# Shaping a nanobody against a GatB/YqeY domain-containing protein

The surface that the binder covers on this GatB/YqeY domain-containing protein from Gammaproteobacteria is built from helices, loops and a short strand. It mixes charged, polar and nonpolar side chains, so a partner has to match both its shape and its chemistry.

Target sequence: MRMLLLLLPILIPPPLPAAFHACPTPHLGRSTQHVLAPRPPLKPTLRSHRMPLKQQLTDDMKAAMKSGDKHSLGVIRLINAAIKQKEVDERIELDDAAVIAVLDKMVKQRKDSVTQFEAAAREDLAQIEREEIVVIERYLPAKMGEAEIVAAIQTAMTETGASSPADIGKLMGALKPKLAGQADMGVLSTLVKQHLAG

Starting nanobody (VHH, 119 residues): QVQLVESGGGLVQAGGTLKLSCAASGSILGIYNMAWYRQAPGKQRELVASISYTGYTYYADSVKGRFTISKDNAENTLYLRMNSLKPEDTAVYYCKAARRLIGPIDDYWGQGTQVTVSS

Computed backbone of the complex, before any changes:
Amino acid sequence: MRMLLLLLPILIPPPLPAAFHACPTPHLGRSTQHVLAPRPPLKPTLRSHRMPLKQQLTDDMKAAMKSGDKHSLGVIRLINAAIKQKEVDERIELDDAAVIAVLDKMVKQRKDSVTQFEAAAREDLAQIEREEIVVIERYLPAKMGEAEIVAAIQTAMTETGASSPADIGKLMGALKPKLAGQADMGVLSTLVKQHLAG
Amino acid sequence: QVQLVESGGGLVQAGGTLKLSCAASGSILGIYNMAWYRQAPGKQRELVASISYTGYTYYADSVKGRFTISKDNAENTLYLRMNSLKPEDTAVYYCKAARRLIGPIDDYWGQGTQVTVSS
């Protein structure tokens, strides 16, 4: 709508200009209390964040190469190799859900290695595995906390009109598609029953 | 709609210690991956340290052994303890919270806090 252009100055005129001469130029930072708080460059974050995981992994690999982040680069290369292997073996292109399954497996394998190295008193090797998990988990959806699950249940009860134990199926049917892969289904089922019992 | 507010920056002499805090608006540290980034004038923003939602930590080589990332889920606050500070550590330090949802990425940045290390 172009009508916004008709009201260029909506605001009250600016304050008097006569006061500008008193403190216009912060000199050097003699007073360390004058913290610069430059806004972060938001160019990448101002765009839609609905990016396929494979594209995000590719972009992050390029960024790690440019910045010299050898650790992230090495782990991302392992991720991409695992994705490629599965795509070749199954003759498909993985969607985000399948990529997440690959990442989940990679984390599980490393957690098992941590346990084995801890049992062998090899903390040095366990730490290497933990550091790889940090990178891989950047790309995994975190599990929802109980408070988030309760909020989702309450929202769904309002949207579906569910209010009694007879409505469990309706409520779970609404919640499962939204929360699959993000919430523990046992915790969800328990909390749904609790909210409908009241 | 996570809000992140950094504090604890300032001027410190080389060899000194500083502790940065990042207060988050809500109980999110158990479900968001948290990180500290820094940006020196004329440089790219770089990862300093990160802590995953399950508590695993990573440090950039330039700070390993000197910096410690930690979090307090009850206080909903992320920390960066910086020991043995060098002039090269001078930068604006930013807190980041991120999680991957099925679908959109959910990233938030703080406004930054200045750290200046004098020689």
């Amino acid at each position: 709508m172009r009508m916004l252009l008709l009201l260029l100055p909506i605001l009250i005129p600016p304050p008097l200009p006569a006061a500008f001469h008193a403190c216009p130029t912060p000199h050097l930072g003699r007073s360390t209390q004058h913290v610069l708080a430059p806004r972060p460059p938001l160019k990448p974050t101002l765009r839609s964040h609905r990016m396929p995981l494979k594209q995000q992994l590719t972009d992050d690999m390029k960024a790690a190469m440019k910045s010299g982040d050898k650790h992230s680069l090495g782990v991302i290369r392992l991720i991409n190799a695992a994705i490629k292997q599965k795509e070749v073996d199954e003759r498909i292109e993985l969607d985000d859900a399948a990529v997440i399954a690959v990442l989940d497996k990679m984390v599980k394998q490393r957690k098992d290695s941590v346990t084995q190295f801890e049992a062998a008193a090899r903390e040095d090797l366990a730490q290497i595995e933990r550091e790889e998990i940090v990178v891989i988990e950047r790309y995994l959806p975190a599990k929802m906390g109980e408070a988030e699950i309760v909020a989702a249940i309450q929202t769904a009860m309002t949207e579906t009109g569910a209010s009694s134990p007879a409505d469990i199926g309706k409520l779970m049917g609404a919640l499962k598609p939204k929360l699959a892969g993000q919430a523990d289904m046992g915790v969800l089922s328990t909390l749904v029953k609790q909210h409908l019992a009241g | 709609q996570v809000q992140l507010v950094e504090s604890g920056g300032g001027l410190v002499q080389a060899g000194g210690t500083l502790k940065l805090s990042c207060a988050a608006s809500g109980s999110i540290l158990g479900i968001y991956n948290m990180a500290w980034y820094r940006q020196a004038p004329g440089k790219q923003r770089e990862l300093v340290a990160s802590i995953s939602y399950t508590g695993y930590t990573y440090y950039a080589d330039s700070v390993k052994g000197r910096f410690t990332i930690s979090k307090d889920n009850a206080e909903n606050t992320l920390y960066l303890r910086m020991n043995s500070l060098k002039p090269e550590d001078t930068a604006v330090y930013y807190c980041k919270a991120a999680r991957r949802l099925i679908g959109p990425i959910d990233d938030y940045w703080g406004q930054g806090t200045q750290v200046t290390v004098s020689s």

All structures and changes in binding described here are predictions of a computational model, not experimental observations. Residues are numbered sequentially along each chain, not by an antibody scheme. Each design applies its swaps to the best design so far and is compared with it.

## CDR2 and its flank

The first design, S52D/R100Y, scores below the starting nanobody. It puts an acid into CDR2 and exchanges a positive charge in CDR3 for an aromatic ring. Neither nanobody can be placed reliably on the target, so contacts cannot explain the difference. Both swaps are dropped.

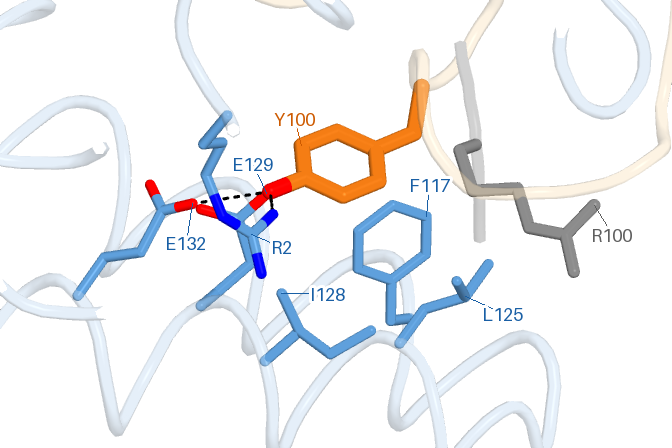
R100Y near target Phe117, Leu125 and Glu129, with the old binder laid onto the new pose, the old side chain gray, the new one orange and target residues blue. Dashes in these pictures mark polar contacts in a single prediction; only those that persist from model to model count as bonds in the text.

Y59K, at the end of CDR2, is predicted to strengthen binding. The nanobody now takes a defined position, although its new Lys59 only grazes target Glu131. A positive charge may suit this acidic neighborhood, but so faint a contact does not fully explain the gain. Y59K is carried forward.

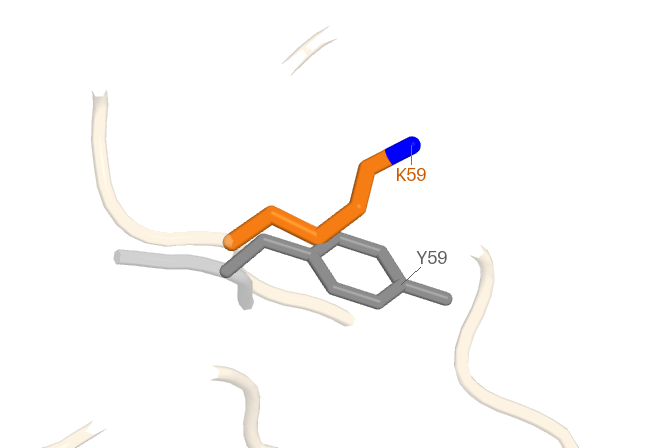
The Y59K swap, with no target residue close enough to be drawn.

## Around target Asp96 and Tyr139

I31R/R100A scores far below the best design so far. Before the swaps, Ile31 in CDR1 rests against target Met144 and Gly145. Arg100 in CDR3 lies against target Leu53 and Tyr139, forms a salt bridge with Asp96 and shares a backbone hydrogen bond with Ala142. Afterward, no dependable binding mode remains. Alanine cannot reproduce arginine's side-chain contacts, but either swap could be responsible, and neither is kept.

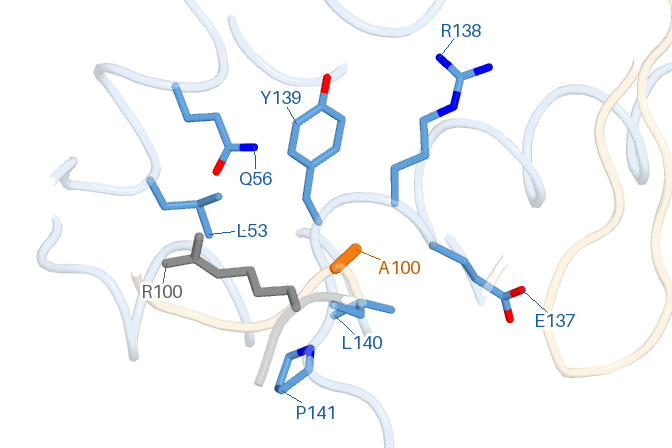
R100A laid onto the earlier design's pose, among target Leu53, Gln56 and Tyr139.

R100K alone is expected to hurt binding badly, and it leaves the nanobody's position uncertain. Lysine preserves the charge that pairs with target Asp96, but it is shorter and ends in a small amine instead of a flat guanidinium group with several hydrogen bond donors. Charge alone therefore seems insufficient here.

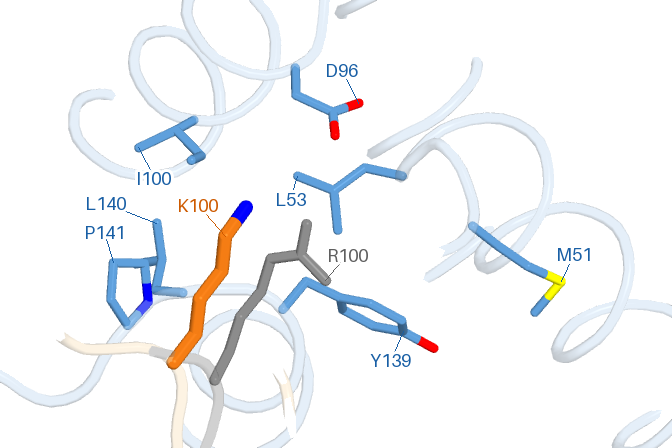
R100K with target Met51, Leu53, Asp96 and Tyr139.

R100L also underperforms in silico by a wide margin, again without a credible placement. Leucine could in principle lie against target Leu53 and Tyr139 as arginine does, but it offers nothing to Asp96. Together, the two single swaps suggest that the site favors arginine's combination of reach, shape and charge. The binder keeps Arg100.

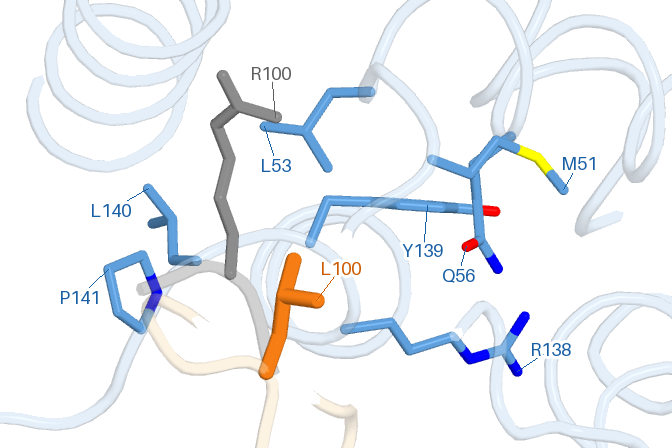
R100L with target Met51, Leu53, Gln56 and Tyr139.

## From target Glu137 to Glu148

S52L, in CDR2, is predicted to weaken binding greatly. Binder Ser52 sits against target Glu137 and forms a hydrogen bond with it, whereas the leucine variant has no well-defined position. Leucine lacks the hydroxyl and is much bulkier, so it probably both removes the bond and crowds the acid. Serine stays.

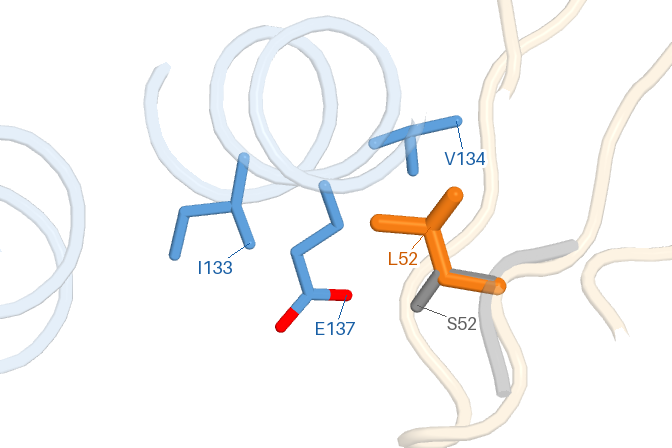
S52L laid onto the earlier design's pose, beside target Ile133, Val134 and Glu137.

I31V scores about level with the best design so far. The smaller side chain gives up target Met144 and Gly145 for glancing contacts with Ala142 and Glu148. The nanobody shifts, and its Ile102 leaves target Gln182. The exact packing of binder Ile31 thus appears to matter little, but valine brings no advantage and is not adopted.

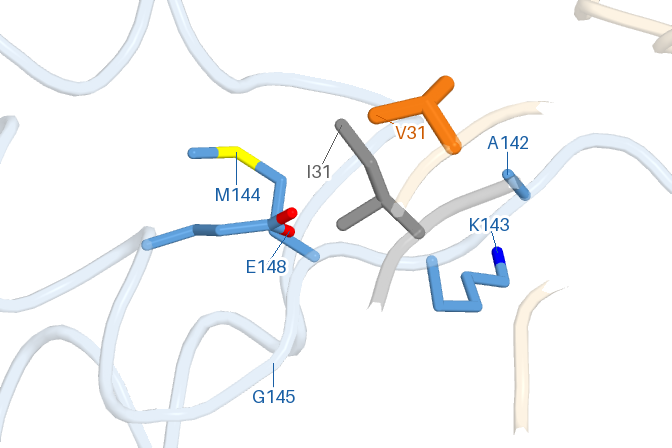
I31V near target Ala142, Met144, Gly145 and Glu148.

The pair S50L/R100W underperforms heavily in silico. Binder Ser50, in CDR2, only brushes target Val134 and Arg138, while binder Arg100 holds the salt bridge to target Asp96. With both replaced, the model cannot settle on a complex, and the pair is discarded. Losing arginine could be enough to explain this, so the effect of S50L remains unknown.

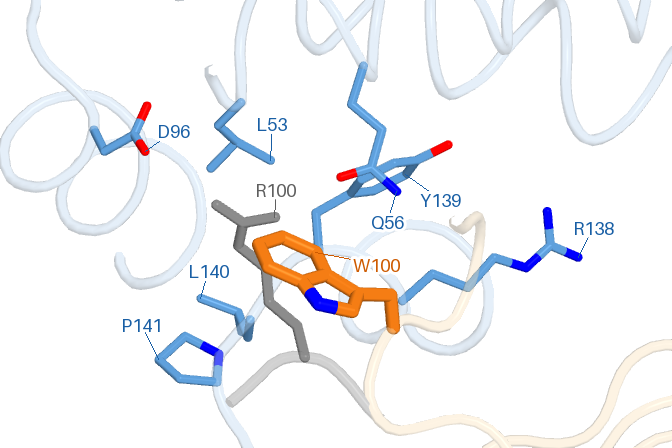
R100W laid onto the earlier design's pose, among target Leu53, Asp96 and Tyr139.

R99F/I102Y, within CDR3, is expected to hurt binding severely. Binder Arg99 touches target Ala142 and pairs with Glu148, and binder Ile102 leans on target Pro141 and Gln182. The variant cannot be placed with confidence. The lost charge or the bulk of the two rings may be at fault, but their effects cannot be separated. Both are left behind.

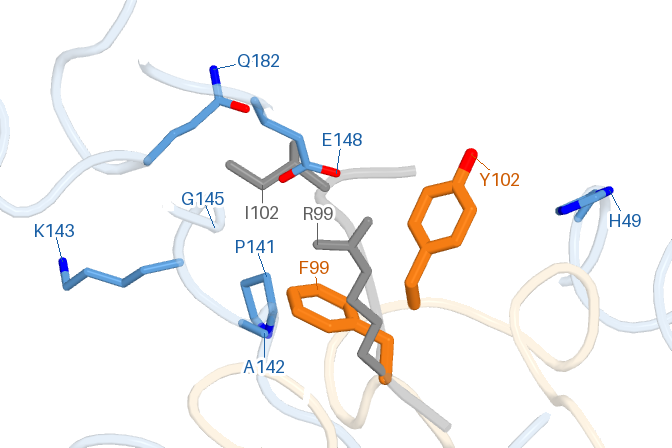
R99F/I102Y laid onto the earlier design's pose, near target Pro141, Ala142, Glu148 and Gln182.

## CDR3 and the target's short strand

P104R scores far above the best design so far. Binder Pro104 has no lasting contact with the target, whereas Arg104 forms a hydrogen bond with target Ser48 and lies against His49. The nanobody also shifts. Its Gly103 now shares a backbone hydrogen bond with target Met51, and its Arg100 bonds to the backbone of that methionine and touches target Leu140.

Proline restricts the backbone and lacks an amide hydrogen. Replacing it may let CDR3 settle along the target's strand, so the gain could come from removing proline as well as from adding arginine. P104R is carried forward with Y59K.

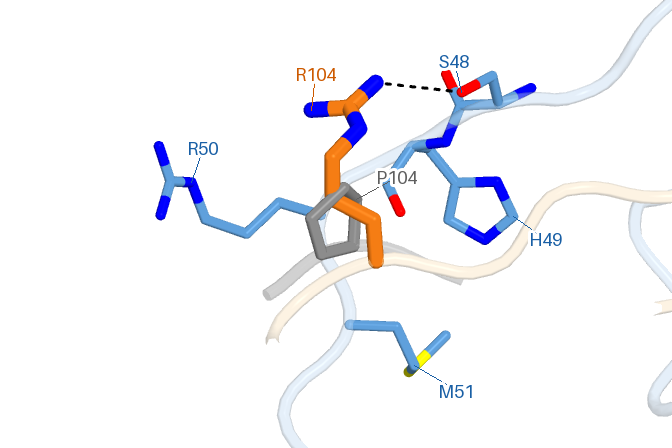
P104R beside target Ser48, His49, Arg50 and Met51.

R104L/I105P is predicted to weaken binding sharply. Beforehand, binder Arg104 engages target Ser48 and His49, while binder Ile105 shares a backbone hydrogen bond with His49 and rests on target Met51 and Gln56. Neither replacement holds a steady contact. As the nanobody moves, its Arg100 loses target Leu140 and Pro141, and its Asp106 loses a hydrogen bond to target Ser48.

Leucine's side chain cannot form hydrogen bonds, and proline fits poorly into paired strands. Either could loosen this edge of the interface, and both are rejected.

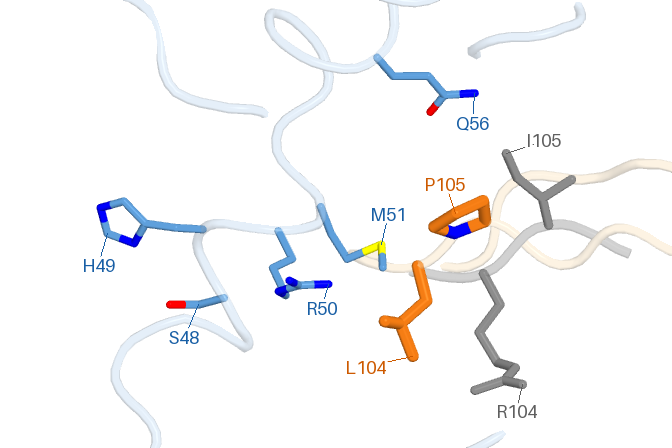
R104L/I105P beside target Ser48, His49, Met51 and Gln56.

## CDR1 and CDR2 on the target's helices

Y56V falls far below the best design so far in silico. Tyr56 in CDR2 spreads across target Lys111, Arg130, Ile133 and Val134, but with valine the complex is no longer reliably defined. A broad ring can cover both nonpolar side chains and the hydrocarbon stems of charged ones. Valine is probably too short to span this patch, and tyrosine is retained.

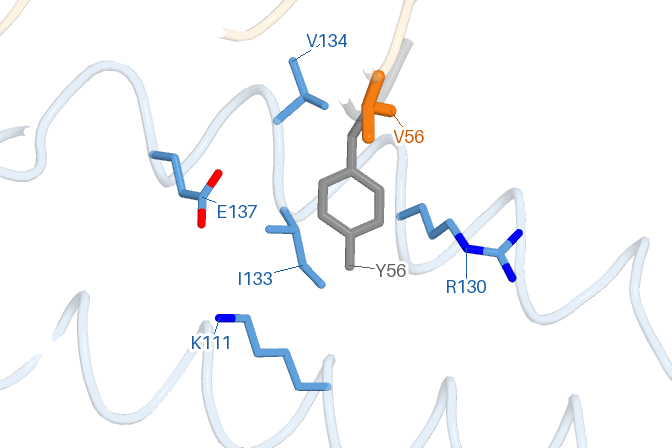
Y56V with target Lys111, Arg130, Ile133 and Val134.

I31K/T57Q outperforms the best design so far in silico. Binder Ile31, which by now only skims target Ala142, Lys143 and Glu148, becomes a lysine that forms a salt bridge with Glu148. Binder Gln57, like the threonine before it, lightly touches target Gln127, Glu131 and Val134.

The nanobody shifts, so that its Tyr53 bonds to the backbone of target Pro141 and its Asp106 settles against target Ser48. In exchange, binder Arg99 gives up its own bridge to Glu148, and binder Ile102 and Gln111 lose contacts with target Gln182 and Leu42, respectively. The new salt bridge is a plausible source of the gain, but neither swap is tested alone. Both are carried forward.

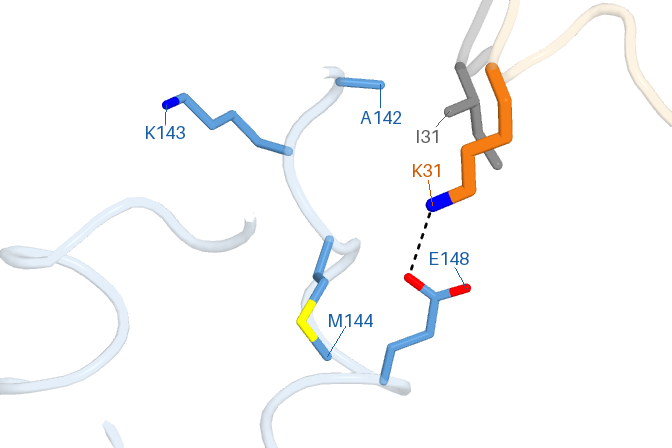
I31K near target Ala142, Lys143, Met144 and Glu148.

## CDR3 between target Ser48 and Pro141

D106Y leaves predicted binding essentially unchanged. Tyrosine still lies against target Ser48 but lacks the aspartate's hydrogen bond to it. In the shifted complex, binder Arg99 regains its bridge to target Glu148, binder Lys31 presses against the same glutamate, and binder Leu101 reaches target Gln182. Binder Tyr53 loses its bond to target Pro141. Gains and losses may cancel, and the swap is not kept.

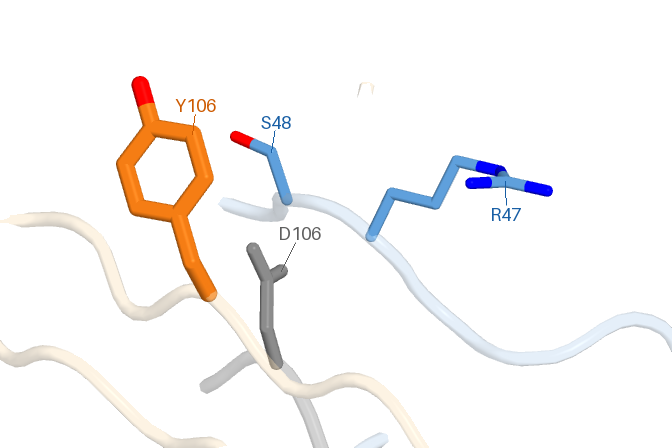
D106Y beside target Arg47 and Ser48.

D106T is likewise expected neither to help nor to hurt. Threonine preserves both the hydrogen bond and the packing with target Ser48, although a shift separates binder Gln44 from target Ser67. Position 106 apparently does not need a negative charge, but with nothing gained, aspartate stays.

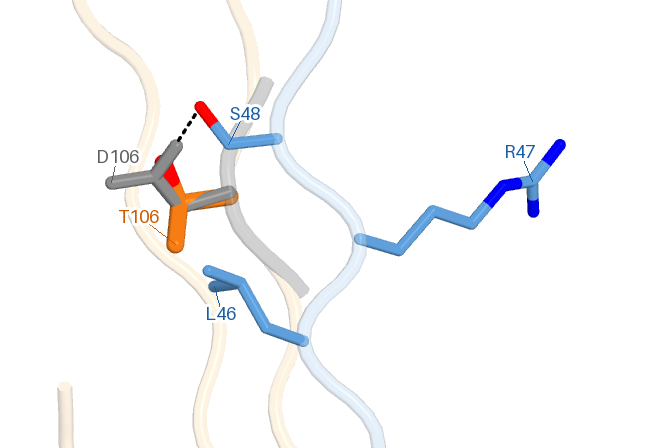
D106T beside target Leu46, Arg47 and Ser48.

R100Y/I102V scores below the best design so far. Binder Tyr100 keeps arginine's contacts with target Leu53, Tyr139, Leu140 and Pro141, but loses the salt bridge to Asp96 and the hydrogen bonds to Gln56 and the Met51 backbone. Binder Val102 rests on target Gln182, whereas isoleucine only brushes target Ile100, Pro141, Ala180 and Gly181.

The nanobody shifts as well. Its Ile105 loses the backbone bond to target His49 and the contact with Met51, and its Gln44 leaves target Ser67. A ring seems able to replace arginine's packing but not its polar bonds, although I102V may share the blame. Neither swap is adopted.

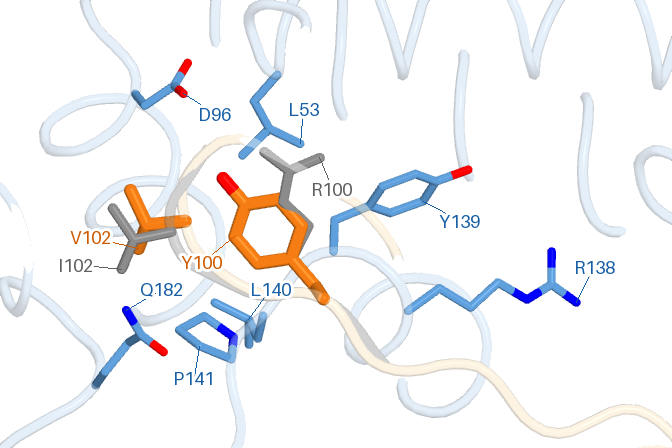
R100Y/I102V near target Leu53, Asp96, Tyr139 and Gln182, with the old binder laid onto the new pose.

## The whole interface

The best design overall carries I31K/T57Q/Y59K/P104R. It scores far above the starting nanobody, and its interface is predicted with confidence.

Final sequence: QVQLVESGGGLVQAGGTLKLSCAASGSILGKYNMAWYRQAPGKQRELVASISYTGYQYKADSVKGRFTISKDNAENTLYLRMNSLKPEDTAVYYCKAARRLIGRIDDYWGQGTQVTVSS

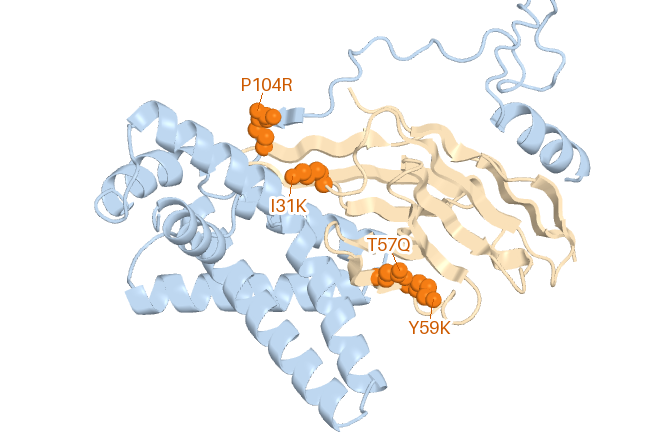
The final complex, with the target pale blue, the binder pale orange and the side chains changed by I31K/T57Q/Y59K/P104R as orange spheres.

The predictions favor a CDR3 anchored by Arg100, which combines packing around target Leu53 and Tyr139 with a salt bridge to Asp96. Next to it, binder Gly103 and Ile105 pair with the target's backbone, and Arg104 adds a hydrogen bond to the short strand. In CDR2, they favor a small hydroxyl side chain at position 52 facing target Glu137, and a broad aromatic ring at position 56.

Lysines at binder positions 31 and 59 appear to suit the nearby target glutamates, though Lys31 is supported only together with Gln57. Position 106 is permissive, accepting aspartate, threonine or tyrosine. The predictions argue against replacing Arg100, even with lysine, against nonpolar bulk at position 52 or a short side chain at 56, and against proline where CDR3 runs along the target's strand.